# Side-chain swaps in a nanobody designed against a DUF493 protein

The target is a DUF493 domain-containing protein from Campylobacterales, possibly one domain of it: MIDLSKETLALNYPCTWIYKLVCHHEKDIKEIVVDVLKTREHSVKESKTSSKGKYKSYSLELLVHNEDDRKELYKLLSDHEHIKMII

The starting binder is a nanobody: QVQLQESGGGLVQAGGSLRLSCAASGSVLSDAIFTWYRQAPGKQREWVATMIDEDFILYASSVEGRFTLSRDNAKNTVYLQMNSLKPEDTAVYYCNLRQEKVDYWGQGTQVTVSS

Computed backbone of the complex, before any changes:
């Protein structure tokens, strides 16, 4: 079985990367992102809201420095209690 | 605890249709999230579509309007209806199920679209 979320990618670093995040609508995405990223420069914008407004999706864009950085950020975001999933 | 089996792949001419199935067995929770990914040779994995719940289904822009994700709760099976297929849709398609922060993956099913 292949775990595509952990697959090594052939990217030219440093590069801009986008994480697509899904959260429950009551959670403050800005607080979640700051909790993970601290002072790192980034932009986050709302993408879509569920038809009943229960969930929202966001695009988190930032510069990633190398493969370890990209994978570690993925892990930190994925493990955050208020992030439902990363697409 | 959960096993996934994809099926429905094959060879089809451009403009044609295929329906992929992802059958889940084991302890599937009501808040399980199903996602289809695809990967063509030499390319990065590409997100295709995600069903967060029946009221929140997301599609990649490259497939929106052509692909439809649906679920049969009685069978714990999700379907990816792929219409108006293009050669660039050629890839191995993987089903993912995520519940309780754990990802389960199928083995993949090959889709080949000839021009």
């Amino acid at each position: 079985m292949i775990d595509l979320s952990k697959e090594t990618l052939a990217l030219n670093y440093p590069c801009t990367w986008i994480y697509k995040l899904v959260c429950h609508h009551e959670k403050d995405i800005k607080e979640i992102v700051v909790d993970v990223l601290k002072t790192r420069e980034h932009s986050v914008k709302e993408s879509k809201t569920s038809s009943k407004g229960k969930y929202k999706s966001y695009s988190l864009e930032l510069l990633v420095h190398n493969e370890d950085d990209r994978k570690e950020l993925y892990k930190l975001l994925s493990d955050h209690e208020h992030i439902k999933m990363i697409i | 605890q959960v096993q996934l089996q994809e099926s429905g792949g094959g060879l089809v001419q451009a403009g044609g249709s295929l329906r992929l199935s992802c059958a889940a067995s084991g302890s599937v929770l009501s808040d399980a999230i199903f996602t289809w990914y695809r990967q063509a040779p030499g390319k990065q994995r590409e997100w295709v579509a995600t069903m967060i719940d029946e009221d929140f289904i997301l599609y990649a822009s490259s497939v929106e309007g052509r692909f439809t994700l649906s679920r049969d709760n009685a069978k714990n099976t999700v379907y990816l209806q792929m219409n108006s297929l293009k050669p660039e849709d050629t890839a191995v398609y993987y089903c993912n199920l995520r519940q309780e922060k754990v990802d389960y993956w199928g083995q993949g099913t090959q889709v080949t679209v000839s021009s």

The site includes target strand residues Val22, Lys48, Tyr55, Ser57, Lys84 and Met85, the loop from Ser50 to Lys52, Ser78 in a helix, and Ile87 at the chain's end. All three of the binder's complementarity-determining regions (CDRs) touch it, as does part of the framework. Residues are numbered sequentially, not by an antibody scheme.

All structures and changes in binding described here are computed, and none is measured. Each step makes one swap in the template, the best design up to that point.

## The binder facing target Lys84 and Met85

The first step, threonine 50 to tyrosine in CDR2, is predicted to be deleterious. Binder Thr50 rests against target Met85, whereas the tyrosine variant cannot be placed on the target with confidence. The ring may be too bulky here, though no reliable structure shows this.

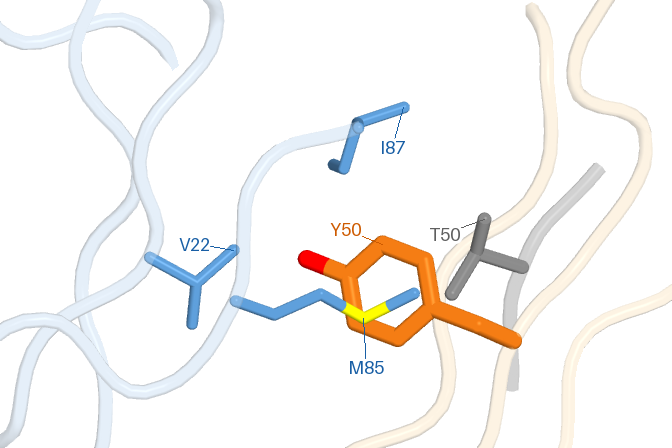
Threonine 50 to tyrosine near target Val22, Met85 and Ile87, with the old side chain gray, the new one orange and target residues blue. These views use one predicted model apiece and draw its polar contacts as dashes; a bond that most other predictions lack is treated as absent in the text.

Swapping aspartate 31 to asparagine in CDR1 is predicted to be neutral. The aspartate forms a salt bridge with target Lys84, while the uncharged amide finds no lasting partner. The bridge seems to contribute little, and the template keeps Asp31.

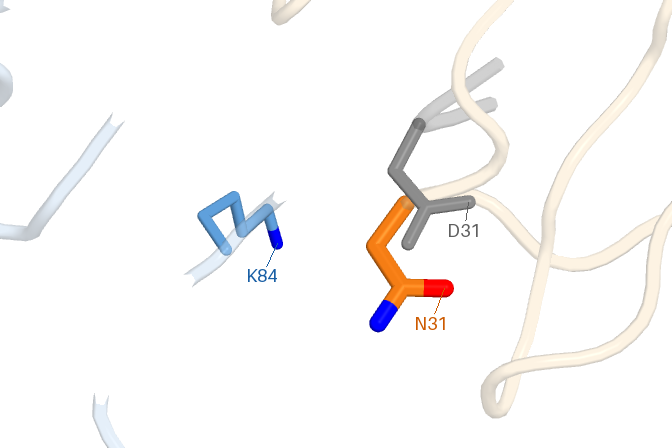
Aspartate 31 to asparagine beside target Lys84.

With isoleucine 33 to threonine, also in CDR1, predicted affinity increases. Isoleucine lies against target Lys84 and Met85; threonine retains only the Met85 contact, and binder Asp31 gains a backbone hydrogen bond to target Lys84. The smaller side chain may let the loop settle closer. This design becomes the template.

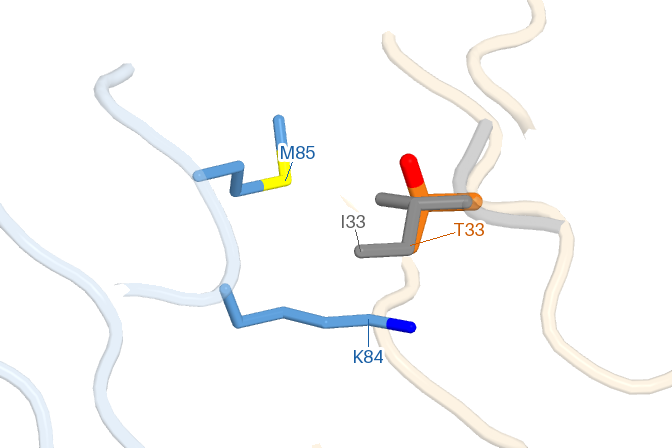
Isoleucine 33 to threonine beside target Lys84 and Met85.

Changing threonine 35 to arginine in CDR1 weakens predicted binding. Arginine packs against target Met85, which threonine only grazes, but binder Glu64 loses its salt bridge to target Lys48. The added contact may not repay the cost of placing a long cation on a nonpolar side chain.

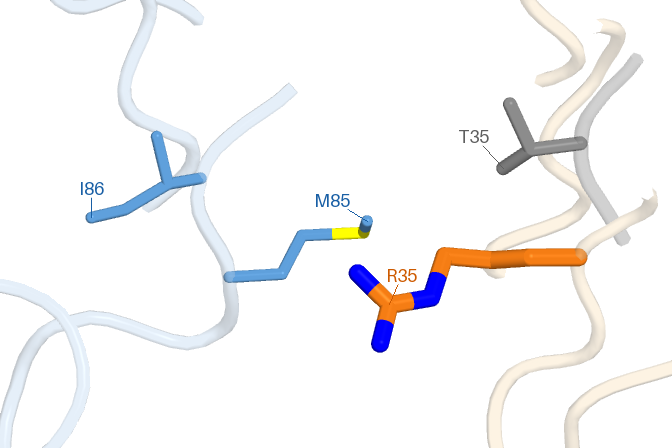
Threonine 35 to arginine near target Met85 and Ile86.

## CDR2 and the flanking loops

For isoleucine 52 to serine in CDR2, the predicted effect is negative. Isoleucine fits among target Val22, Tyr55, Lys84 and Met85, while serine merely brushes Lys84. Binder Asp55 also loses its backbone hydrogen bonds to target Ser51, and binder Asp31 its backbone bond to target Lys84. This largely hydrophobic patch probably needs a nonpolar side chain to cover it.

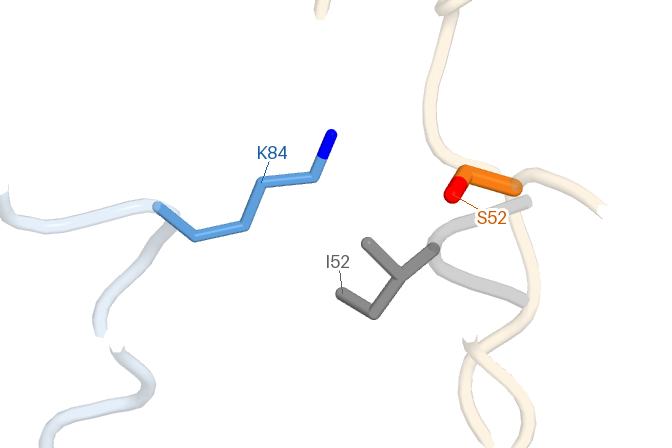
Isoleucine 52 to serine near target Lys84, with the old binder laid onto the new pose.

Swapping phenylalanine 56 to leucine in CDR2 is expected to give a weaker binder. The ring spans target Lys48, Thr49, Ser50, Tyr55 and Lys56, of which leucine reaches only Ser50 and Tyr55. Polar contacts elsewhere are both gained and lost. Hydrophobicity alone appears insufficient without the ring's breadth.

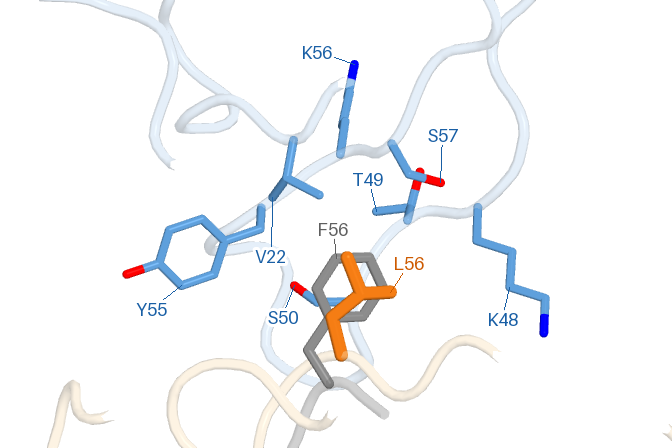
Phenylalanine 56 to leucine among target Val22, Lys48 to Ser50, and Tyr55 to Ser57.

Predicted affinity is essentially unchanged by serine 30 to aspartate in CDR1. Neither residue holds a contact with the target, so the added charge has no evident partner. Ser30 stays.

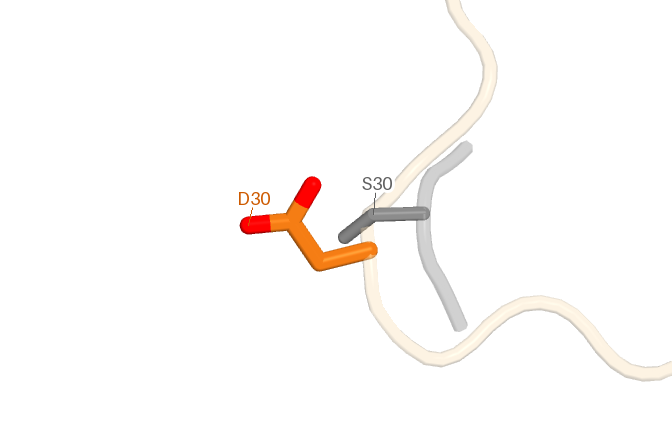
Serine 30 to aspartate, with no target residue close enough to be drawn.

In CDR3, arginine 98 to methionine is predicted to be neutral. A hydrogen bond to target Ser78 gives way to nonpolar contact with target Met85. The two interactions may be of similar worth, and the template retains arginine.

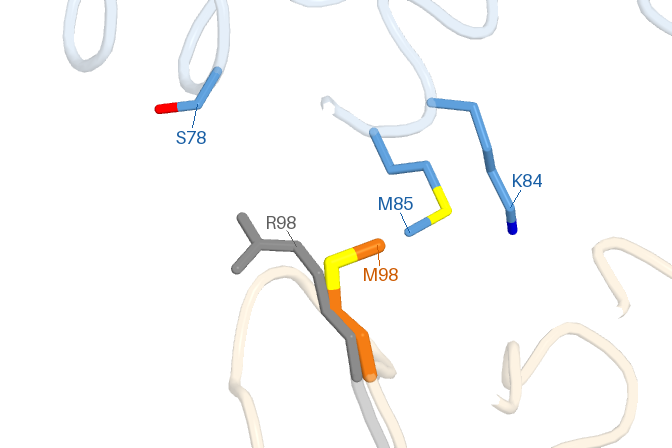
Arginine 98 to methionine near target Ser78, Lys84 and Met85.

## CDR2 along the target's strands

The swap of leucine 58 to valine leaves predicted binding about the same. Leucine touches target Lys48, whereas the shorter valine touches target Ile87, and binder Asp55 loses its backbone hydrogen bonds to target Ser51. Neither aliphatic residue seems to fit better than the other, and leucine remains.

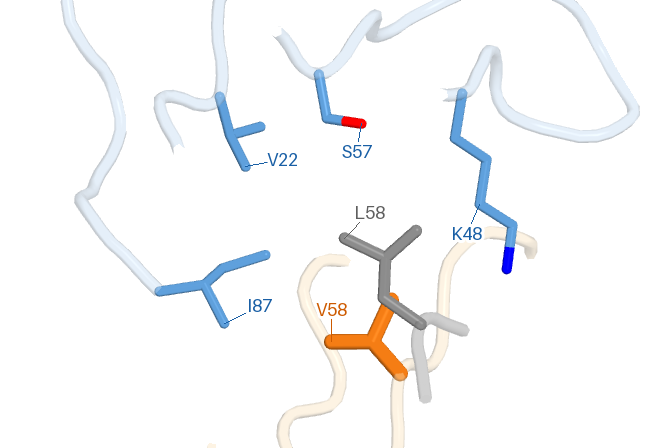
Leucine 58 to valine near target Val22, Lys48, Ser57 and Ile87.

Changing aspartate 53 to tryptophan is predicted to be strongly deleterious. Aspartate only skims target Lys54 and Tyr55, and with tryptophan no dependable binding arrangement emerges. The large ring may crowd the target or distort the binder's loop.

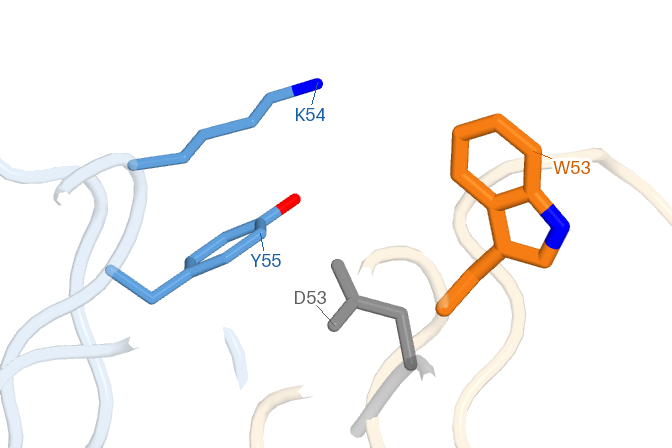
Aspartate 53 to tryptophan beside target Lys54 and Tyr55.

With leucine 58 to phenylalanine, predicted affinity increases greatly. Where leucine meets only target Lys48, the ring also reaches Lys20, Val22, Ser57 and Ile87. It probably covers a surface of nonpolar groups and lysine stems that leucine leaves open. Binder Thr50 leaves target Met85, and binder Asp55 trades its backbone hydrogen bonds to target Ser51 for a side-chain bond. This design becomes the template.

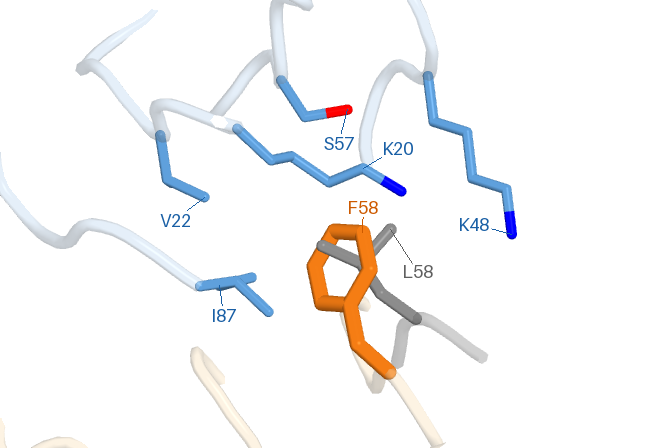
Leucine 58 to phenylalanine among target Lys20, Val22, Lys48, Ser57 and Ile87.

The next step, aspartate 53 to serine, is predicted to be beneficial. Both residues lie against target Tyr55, and binder Phe58 loses contact with target Val22, so the contacts do not explain the gain. A small, uncharged residue may simply be easier to accommodate. Ser53 joins the template.

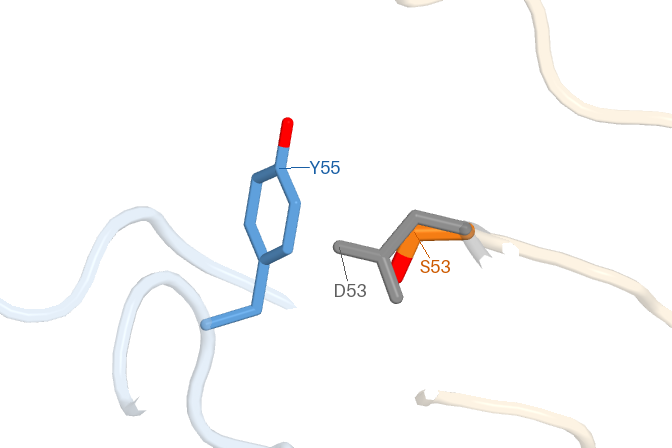
Aspartate 53 to serine beside target Tyr55.

Predicted binding is much weaker after phenylalanine 56 to threonine. The ring's coverage, which in this template includes target Val22 and Ser57, shrinks to Ser50 and Tyr55. The binder shifts on the target, and its Asp55 loses hydrogen bonds to target Ser51. As with leucine, the result suggests that the ring anchors the loop.

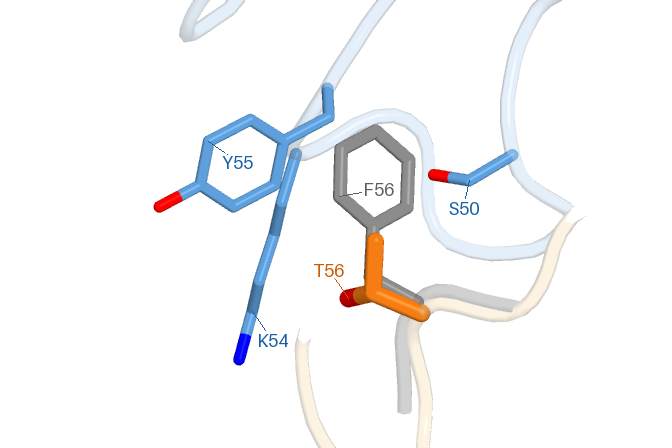
Phenylalanine 56 to threonine near target Ser50, Lys54 and Tyr55, with the old binder laid onto the new pose.

Reverting phenylalanine 58 to leucine has a large negative predicted effect. The template's ring now sits on target Ser57 and Ile87, while leucine touches Lys48 and Ile87. Binder Phe56 also loses target Val22, hinting that the two rings support each other's packing.

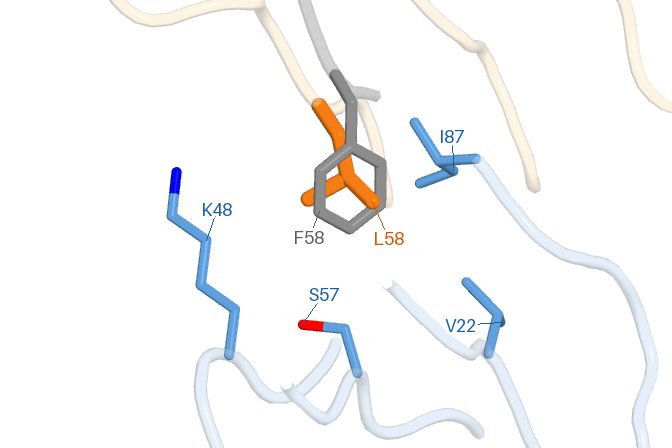
Phenylalanine 58 to leucine near target Val22, Lys48, Ser57 and Ile87.

Swapping phenylalanine 58 to isoleucine is expected to yield a far weaker binder. Isoleucine scarcely reaches target Ser57 and Ile87, and binder Phe56 again parts from target Val22. A branched side chain appears a poor substitute for the flat ring.

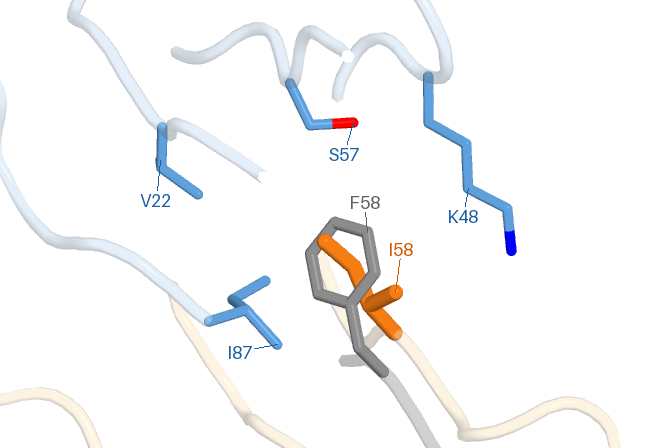
Phenylalanine 58 to isoleucine near target Val22, Lys48, Ser57 and Ile87.

With phenylalanine 58 to tyrosine, predicted affinity decreases sharply. Tyrosine packs against target Lys48 and Ile87 and hydrogen-bonds to Ser57, so the contacts offer no clear reason for the loss. The hydroxyl may displace the ring or be costly to remove from water. Aromatic character alone is apparently not enough.

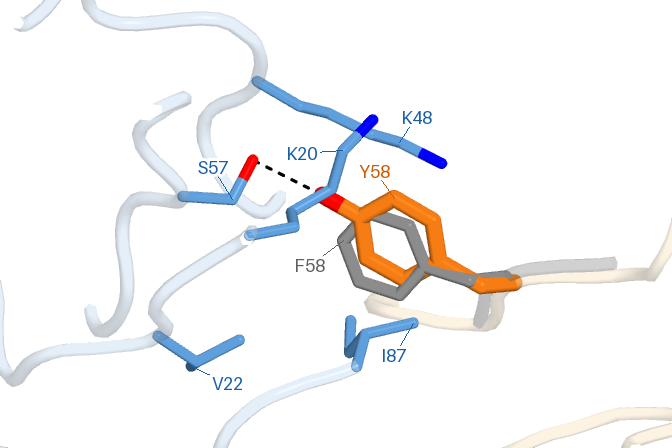
Phenylalanine 58 to tyrosine among target Lys20, Val22, Lys48, Ser57 and Ile87.

## CDR1 and CDR3 near the target's C-terminal segment

The CDR1 swap of threonine 33 to lysine is predicted to be highly deleterious. Threonine now touches target Lys84 and Met85 only lightly, and the lysine variant gives no trustworthy model of the complex. A long cation could both crowd this spot and repel target Lys84.

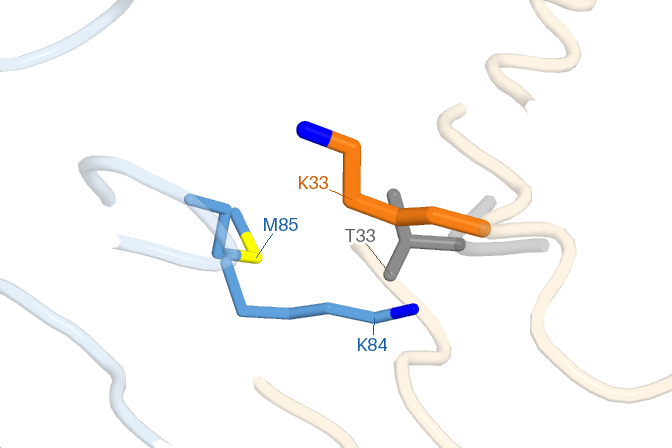
Threonine 33 to lysine beside target Lys84 and Met85.

Changing lysine 101 to tyrosine in CDR3 makes predicted binding far weaker. Lysine donates hydrogen bonds to the backbone of target Ser78, His80 and Ile83, whereas tyrosine makes no persistent contact. A flexible side chain ending in an ammonium group probably suits these carbonyls at the end of a helix in a way that a phenol cannot.

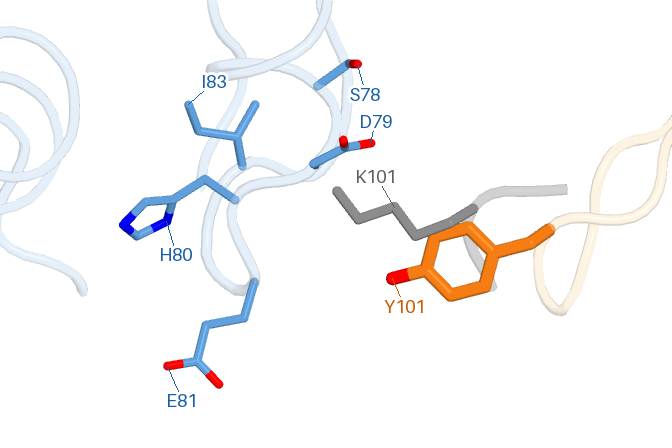
Lysine 101 to tyrosine near target Ser78, Asp79, His80, Glu81 and Ile83.

## The resulting design and the target's preferences

The best design carries isoleucine 33 to threonine, aspartate 53 to serine and leucine 58 to phenylalanine. It is expected to be a much stronger binder than the start, and its interface is modelled with confidence.

Its sequence is: QVQLQESGGGLVQAGGSLRLSCAASGSVLSDATFTWYRQAPGKQREWVATMISEDFIFYASSVEGRFTLSRDNAKNTVYLQMNSLKPEDTAVYYCNLRQEKVDYWGQGTQVTVSS

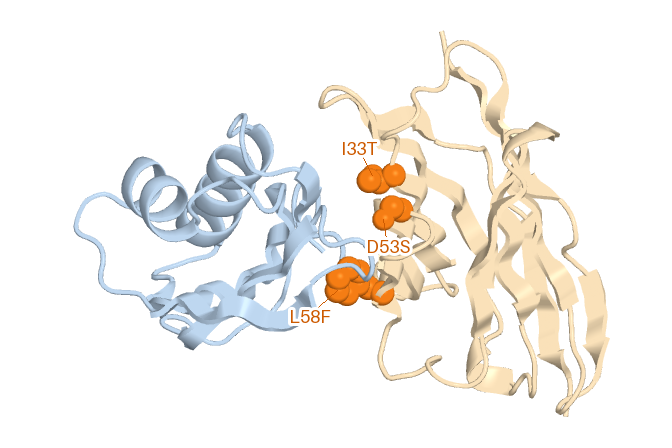
The whole final complex, with the target pale blue, the binder pale orange and the side chains that differ from the start as orange spheres.

The predictions favor a hydrophobic CDR2 face on the target's strands. Binder Ile52 supplies nonpolar bulk against target Val22, Tyr55 and Met85. Binder Phe56 spreads a ring across target Lys48 to Ser50 and Tyr55 to Ser57, and binder Phe58 places another on target Ser57 and Ile87. In CDR3, they favor Lys101 as a hydrogen-bond donor to the target backbone at Ser78, His80 and Ile83. Small, uncharged residues are preferred at binder positions 33 and 53, while positions 30, 31 and 98 tolerate the swaps tried.

On the same predictions, a binder should avoid shrinking its residues 52 and 56, replacing Phe58 with an aliphatic residue or even tyrosine, and exchanging Lys101 for tyrosine. It should also avoid long cations at positions 33 and 35 and large rings at positions 50 and 53.